Q: What surface does this minibinder cover on its target, a YkgJ family cysteine cluster protein from a Nitrospinota bacterium?

Target: MPGSKADSRKRSKPKKGKSNLRVWKTPEQRRLEREAPQVIPMYKTNRERHLDEIQRWMDENLPPPDTPEWEALCTGCGKCCYDKVWEGDRLLLLTSACPYLEVETNRCRVYPERFEIEPMCLPIGPEIIEMGGLPEDCPYVENFPGYRGPKVVDKSLDEM

Starting binder: MDEKSREILREFLKLRPKMVDYAREQGFSKLQAKIFLFEFAIHLPHLGKVAIKKLLKEGNPEKAKEHFEKLLEKFQEFVEELKKQ

Structure prediction before any mutation:
Amino acid sequence: MPGSKADSRKRSKPKKGKSNLRVWKTPEQRRLEREAPQVIPMYKTNRERHLDEIQRWMDENLPPPDTPEWEALCTGCGKCCYDKVWEGDRLLLLTSACPYLEVETNRCRVYPERFEIEPMCLPIGPEIIEMGGLPEDCPYVENFPGYRGPKVVDKSLDEM
Amino acid sequence: MDEKSREILREFLKLRPKMVDYAREQGFSKLQAKIFLFEFAIHLPHLGKVAIKKLLKEGNPEKAKEHFEKLLEKFQEFVEELKKQ
Repeated sequence: MPGSKADSRKRSKPKKGKSNLRVWKTPEQRRLEREAPQVIPMYKTNRERHLDEIQRWMDENLPPPDTPEWEALCTGCGKCCYDKVWEGDRLLLLTSACPYLEVETNRCRVYPERFEIEPMCLPIGPEIIEMGGLPEDCPYVENFPGYRGPKVVDKSLDEM
Repeated sequence: MDEKSREILREFLKLRPKMVDYAREQGFSKLQAKIFLFEFAIHLPHLGKVAIKKLLKEGNPEKAKEHFEKLLEKFQEFVEELKKQ
């Protein structure tokens, strides 16, 4: 099921405006970087710190990506394949969906290659969690403290 | 749907890969480029709310191409702003 989108850790101020977005790394690679002596600039933006905190939570509370245990968390609800638009201070979840989602079954027609085929399809990670792009009952986020998901609205993308 | 509307939609769909390509040309990974596109696209209705419906209603592919070039420029500015912060 294609519902597992987004990747990505924390900040304490504005929600946007990042100068260096993170390269995907395994949890072990991230741990080694945290524990290695650092000679690089110590400054991080508040958003970068927030994304780091989300990533740490994921490392501590979720199975590693690319494992059967990670894939098994997905309930196949299909909601993360629906269109999203920002309004006010949160995402709206629309009634229109990715063209590859079979809405009758909630199955993705291109699941093994979804990230290569669809530019808008993201793996689950700190960025989509930070933006609130997964439903609040999604197993990937349901235990994340303070998580707020998208607001469901009865509008399609072409009505916005 | 007539041919002018199909042409407009084809040009719109070509826009997303161009945006990803631009970000990758700036040195970002494919994942980071797609994150930029996602962040941009969730704001797209506010930036282009009039554009797609209006462009399809007007049925003018040349005007639509000009609009899409402007959206690409806005995406490029968005990526540049993210690099500063």

A: A largely hydrophobic patch of loops, helices and strands, bordered by charged residues. The binder's second helix supplies much of the contact. All structures, and all gains or losses in binding, are computed rather than measured. Each design is compared with its parent, the best so far.

Q: Will phenylalanine in place of Pro17 and glutamate in place of Lys30 let the binder engage more strongly?

A: Yes, binding is predicted to improve, making this the parent. Phe17 gains packing against target Pro119, while position 30 loses its salt bridge to target Glu116. The packing may outweigh that loss, but neither substitution is isolated.

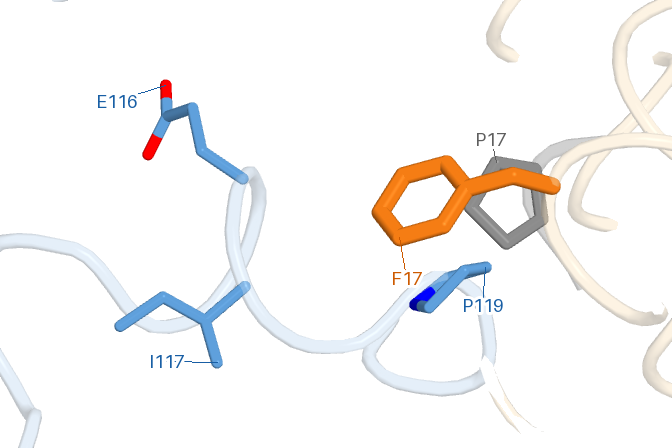
Phenylalanine (orange) in place of Pro17 (gray), with target Glu116, Ile117 and Pro119 (blue). Dashes in these pictures mark polar contacts in a single prediction; only those that persist from model to model count as bonds in the text.

Q: Do isoleucine in place of Arg24 and methionine in place of Glu30 strengthen the hold?

A: No, predicted binding weakens. Neither position makes steady contact before or after, so the cause is unclear, though the binder shifts and its Lys49 loses a salt bridge to target Asp83.

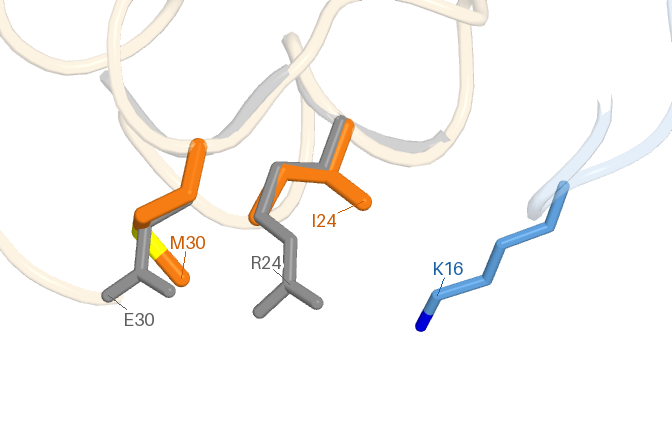
Isoleucine and methionine in place of Arg24 and Glu30, with target Lys16.

Q: Would you expect asparagine in place of Glu30 and aspartate in place of Glu39 to help?

A: No, they should greatly hinder engagement. Position 30 still lacks a partner, while position 39 loses its salt bridge to target Arg47 and packing against target Met131.

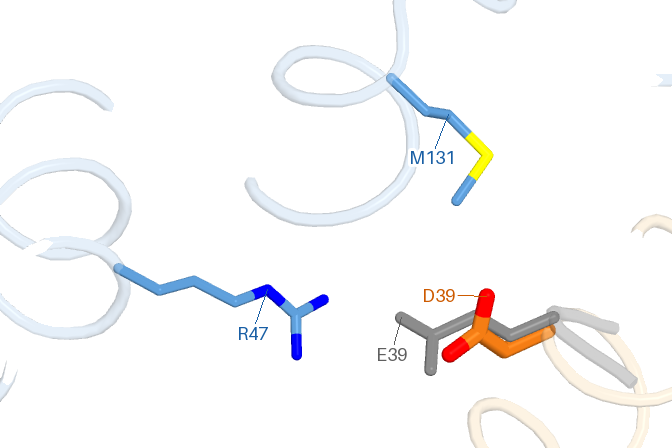
Aspartate in place of Glu39, with target Arg47 and Met131.

Q: Does aspartate in place of Glu39 impair binding by itself?

A: Yes, modelled binding is impaired. The same contacts disappear, probably because aspartate is one carbon shorter, and binder Ile42 loses its backbone hydrogen bond with target Trp86. The previous, larger drop suggests Asn30 adds harm there.

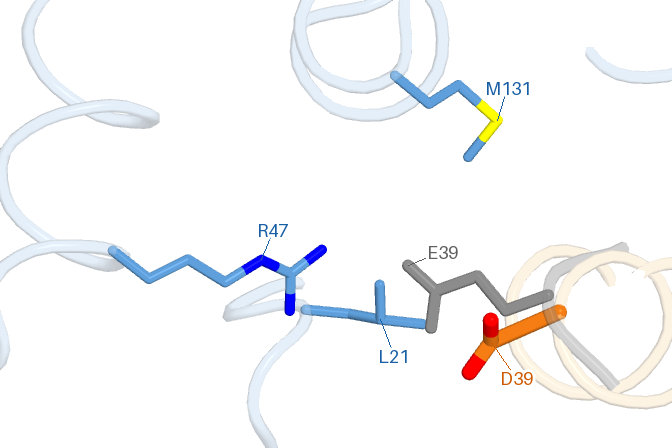
Aspartate in place of Glu39, with target Leu21, Arg47 and Met131.

Q: Will tyrosine in place of Arg16 and methionine in place of Leu31 make engagement stronger?

A: No, it is predicted to be far weaker. In the parent, Arg16 pairs with target Glu118 and Leu31 rests against target Pro123. This design cannot be placed reliably, so its contacts are unknown.

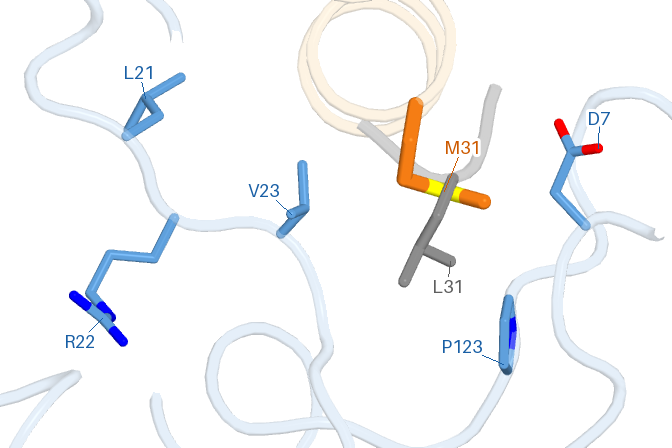
Methionine in place of Leu31, with target Leu21, Val23 and Pro123.

Q: Do asparagine in place of Ile35 and isoleucine in place of Glu39 tighten the hold?

A: No, computed binding falls sharply. Asn35 still meets target Leu122 and Glu127, but uncharged Ile39 cannot pair with target Arg47 and only grazes Met131. Burying a polar amide may also cost something.

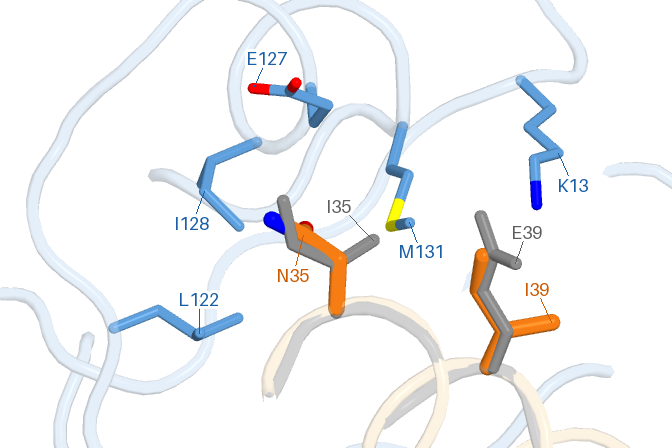
Asparagine and isoleucine in place of Ile35 and Glu39, with target Leu122, Glu127 and Met131.

Q: Would you expect arginine in place of Lys34 to help?

A: Yes, it should, and this becomes the parent. Arginine keeps the hydrogen bond to target Phe115's backbone and trades target Cys121 and Leu122 for Leu21. It approaches the like-charged target Arg11, but binder Glu30 gains a salt bridge to that residue, perhaps compensating.

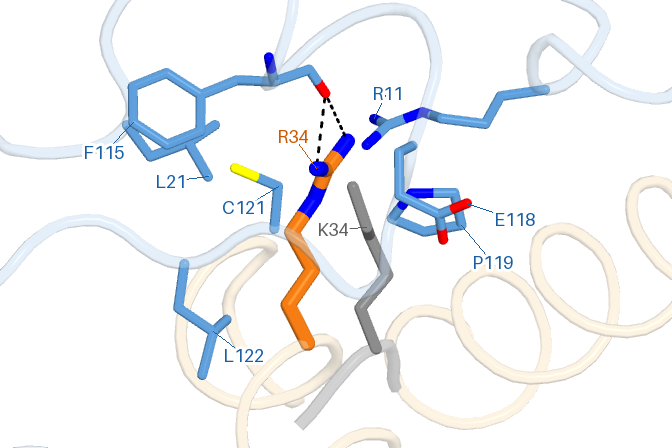
Arginine in place of Lys34, with target Arg11, Leu21 and Phe115.

Q: Do lysine in place of Arg10 and phenylalanine in place of Leu13 impair binding?

A: Yes, predicted binding suffers. Position 10 has no steady contact and position 13 only brushes the target, before and after. Binder Arg24 loses packing against target Arg11, but the contacts explain little.

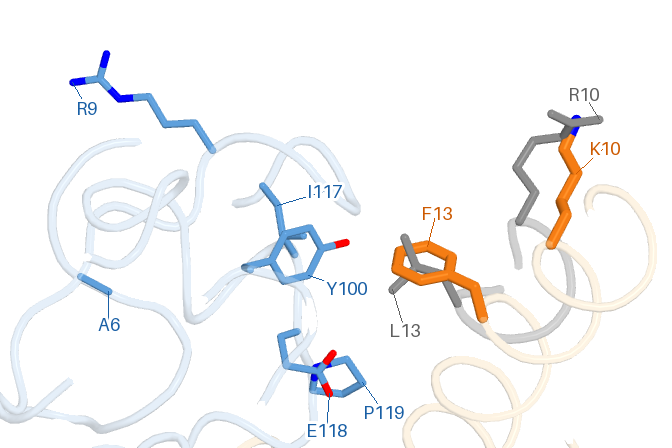
Lysine and phenylalanine in place of Arg10 and Leu13, with target Tyr100 and Ile117.

Q: Will valine in place of Ile35 and tyrosine in place of Phe78 let it engage more strongly?

A: Yes, more strongly in the prediction, and both carry forward. Val35 keeps target Leu122 and Glu127 and adds Trp24, which binder Ser29 and Leu31 now also contact. The smaller side chain may let that target loop settle closer, although position 78, without steady contact either way, could contribute indirectly.

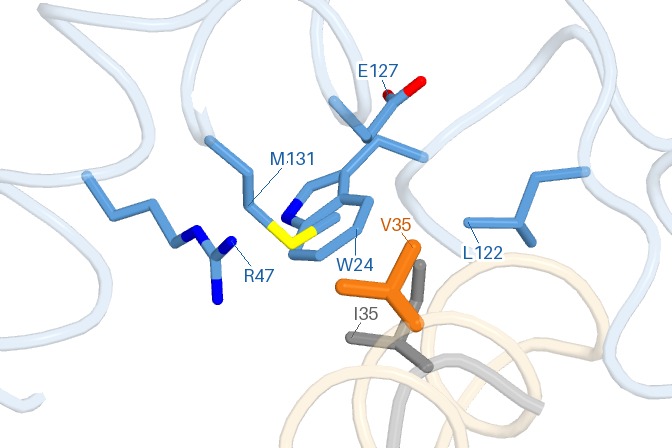
Valine in place of Ile35, with target Trp24, Leu122 and Glu127.

Q: Do lysine in place of Arg16 and tyrosine in place of Phe38 strengthen binding?

A: No, modelled binding weakens. Both keep their partners and add target Met120, but binder Gln32 loses hydrogen bonds to target Trp24 and Gln29. Tyrosine's hydroxyl may be poorly suited to the target's nonpolar Leu122, Ile128 and Met131.

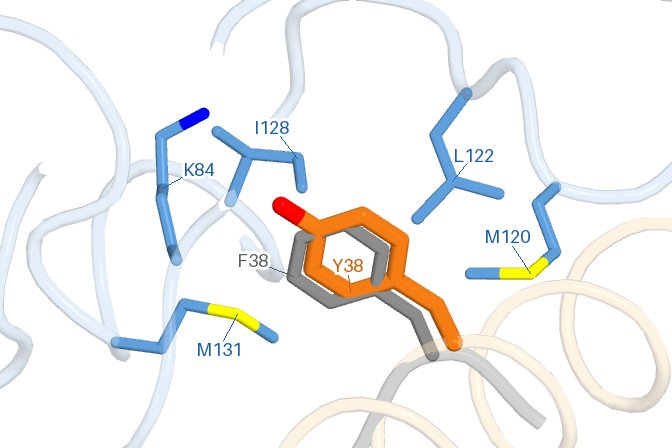
Tyrosine in place of Phe38, with target Met120, Leu122, Ile128 and Met131.

Q: Would you expect lysine in place of Ala41 to help?

A: No, it should hinder engagement severely. Lysine keeps contact with target Met120 and gains a salt bridge to Asp83, yet the binder shifts and its Ser29 and Leu31 lose contacts. The site probably lacks room for a long side chain.

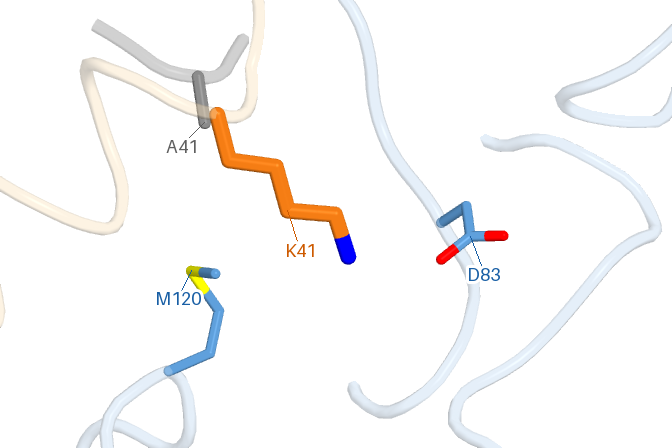
Lysine in place of Ala41, with target Asp83 and Met120.

Q: Do leucine in place of Phe17 and glutamine in place of Arg34 impair binding?

A: Yes, the predicted loss is large. The parent's ring covers target Pro119, and its arginine reaches target Leu21 and Phe115. No trustworthy arrangement emerges to show what replaces those contacts.

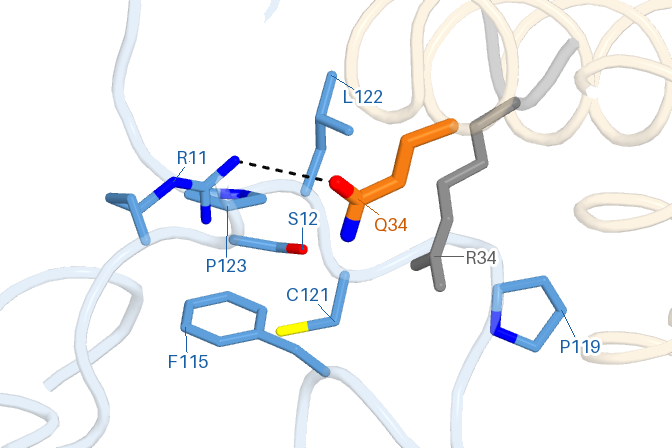
Glutamine in place of Arg34, with target Phe115 and Pro119.

Q: Will glutamine in place of Phe17 and glutamate in place of Lys83 give stronger engagement?

A: No, much weaker engagement is expected. Gln17 loses the packing against target Pro119, while binder position 83 has no steady contact either way. The missing ring is the likelier cause, though not isolated.

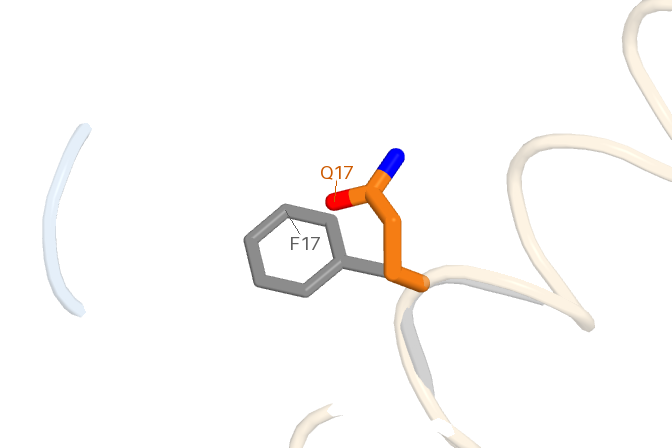
Glutamine in place of Phe17.

Q: Do phenylalanine in place of Leu13 and proline in place of Ser29 strengthen the hold?

A: No, computed binding gets far weaker. Position 13 still only skims the target, while binder positions 29 and 32 lose hydrogen bonds to target Trp24's backbone. Proline has neither a hydroxyl nor a backbone NH, which may contribute.

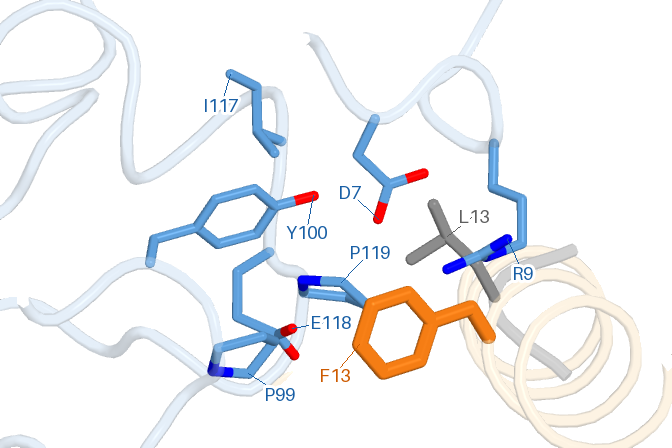
Phenylalanine in place of Leu13, with target Tyr100, Ile117 and Pro119.

Q: Would you expect glutamate in place of Val35 and tryptophan in place of His46 to help?

A: No, they should hinder it greatly. In the parent, Val35 sits against target Trp24, Leu122 and Glu127, and His46 grazes target Met160. Repulsion from Glu127 is plausible, but the new placement is too uncertain to tell.

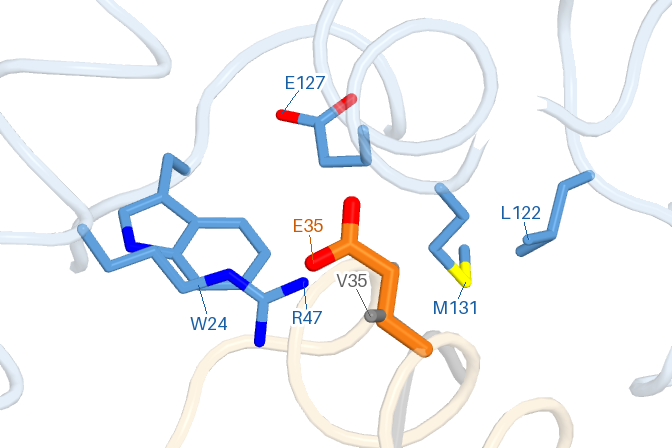
Glutamate in place of Val35, overlaid on the parent's pose, with target Trp24, Leu122 and Glu127.

Q: Which design is best overall?

A: The one carrying Phe17, Glu30, Arg34, Val35 and Tyr78. It is predicted to bind far better than the start, with a confidently modelled interface.

Its sequence: MDEKSREILREFLKLRFKMVDYAREQGFSELQARVFLFEFAIHLPHLGKVAIKKLLKEGNPEKAKEHFEKLLEKFQEYVEELKKQ

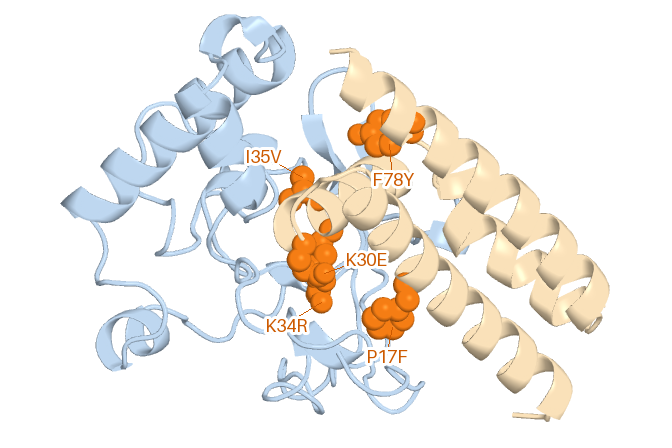
The final complex, with the target pale blue, the binder pale orange and substituted side chains as orange spheres.

Q: What does this target want from a binder?

A: The predictions favor a nonpolar core: Phe17 against target Pro119, compact Val35 against target Trp24 and Leu122, Phe38 against target Ile128 and Met131, small Ala41 against target Met120, and Ile42 along the strand bearing target Trp86.

Around it, they favor Glu39 reaching target Arg47, Arg16 pairing with target Glu118, Arg34 bonding to target Phe115's backbone, and Ser29 and Gln32 bonding to target Trp24's backbone.

They disfavor shortening binder Glu39 or putting lysine at 41, despite its new salt bridge. Less certainly, since these substitutions come in pairs, they disfavor losing the ring at 17, proline at 29, and polar or acidic side chains at 35.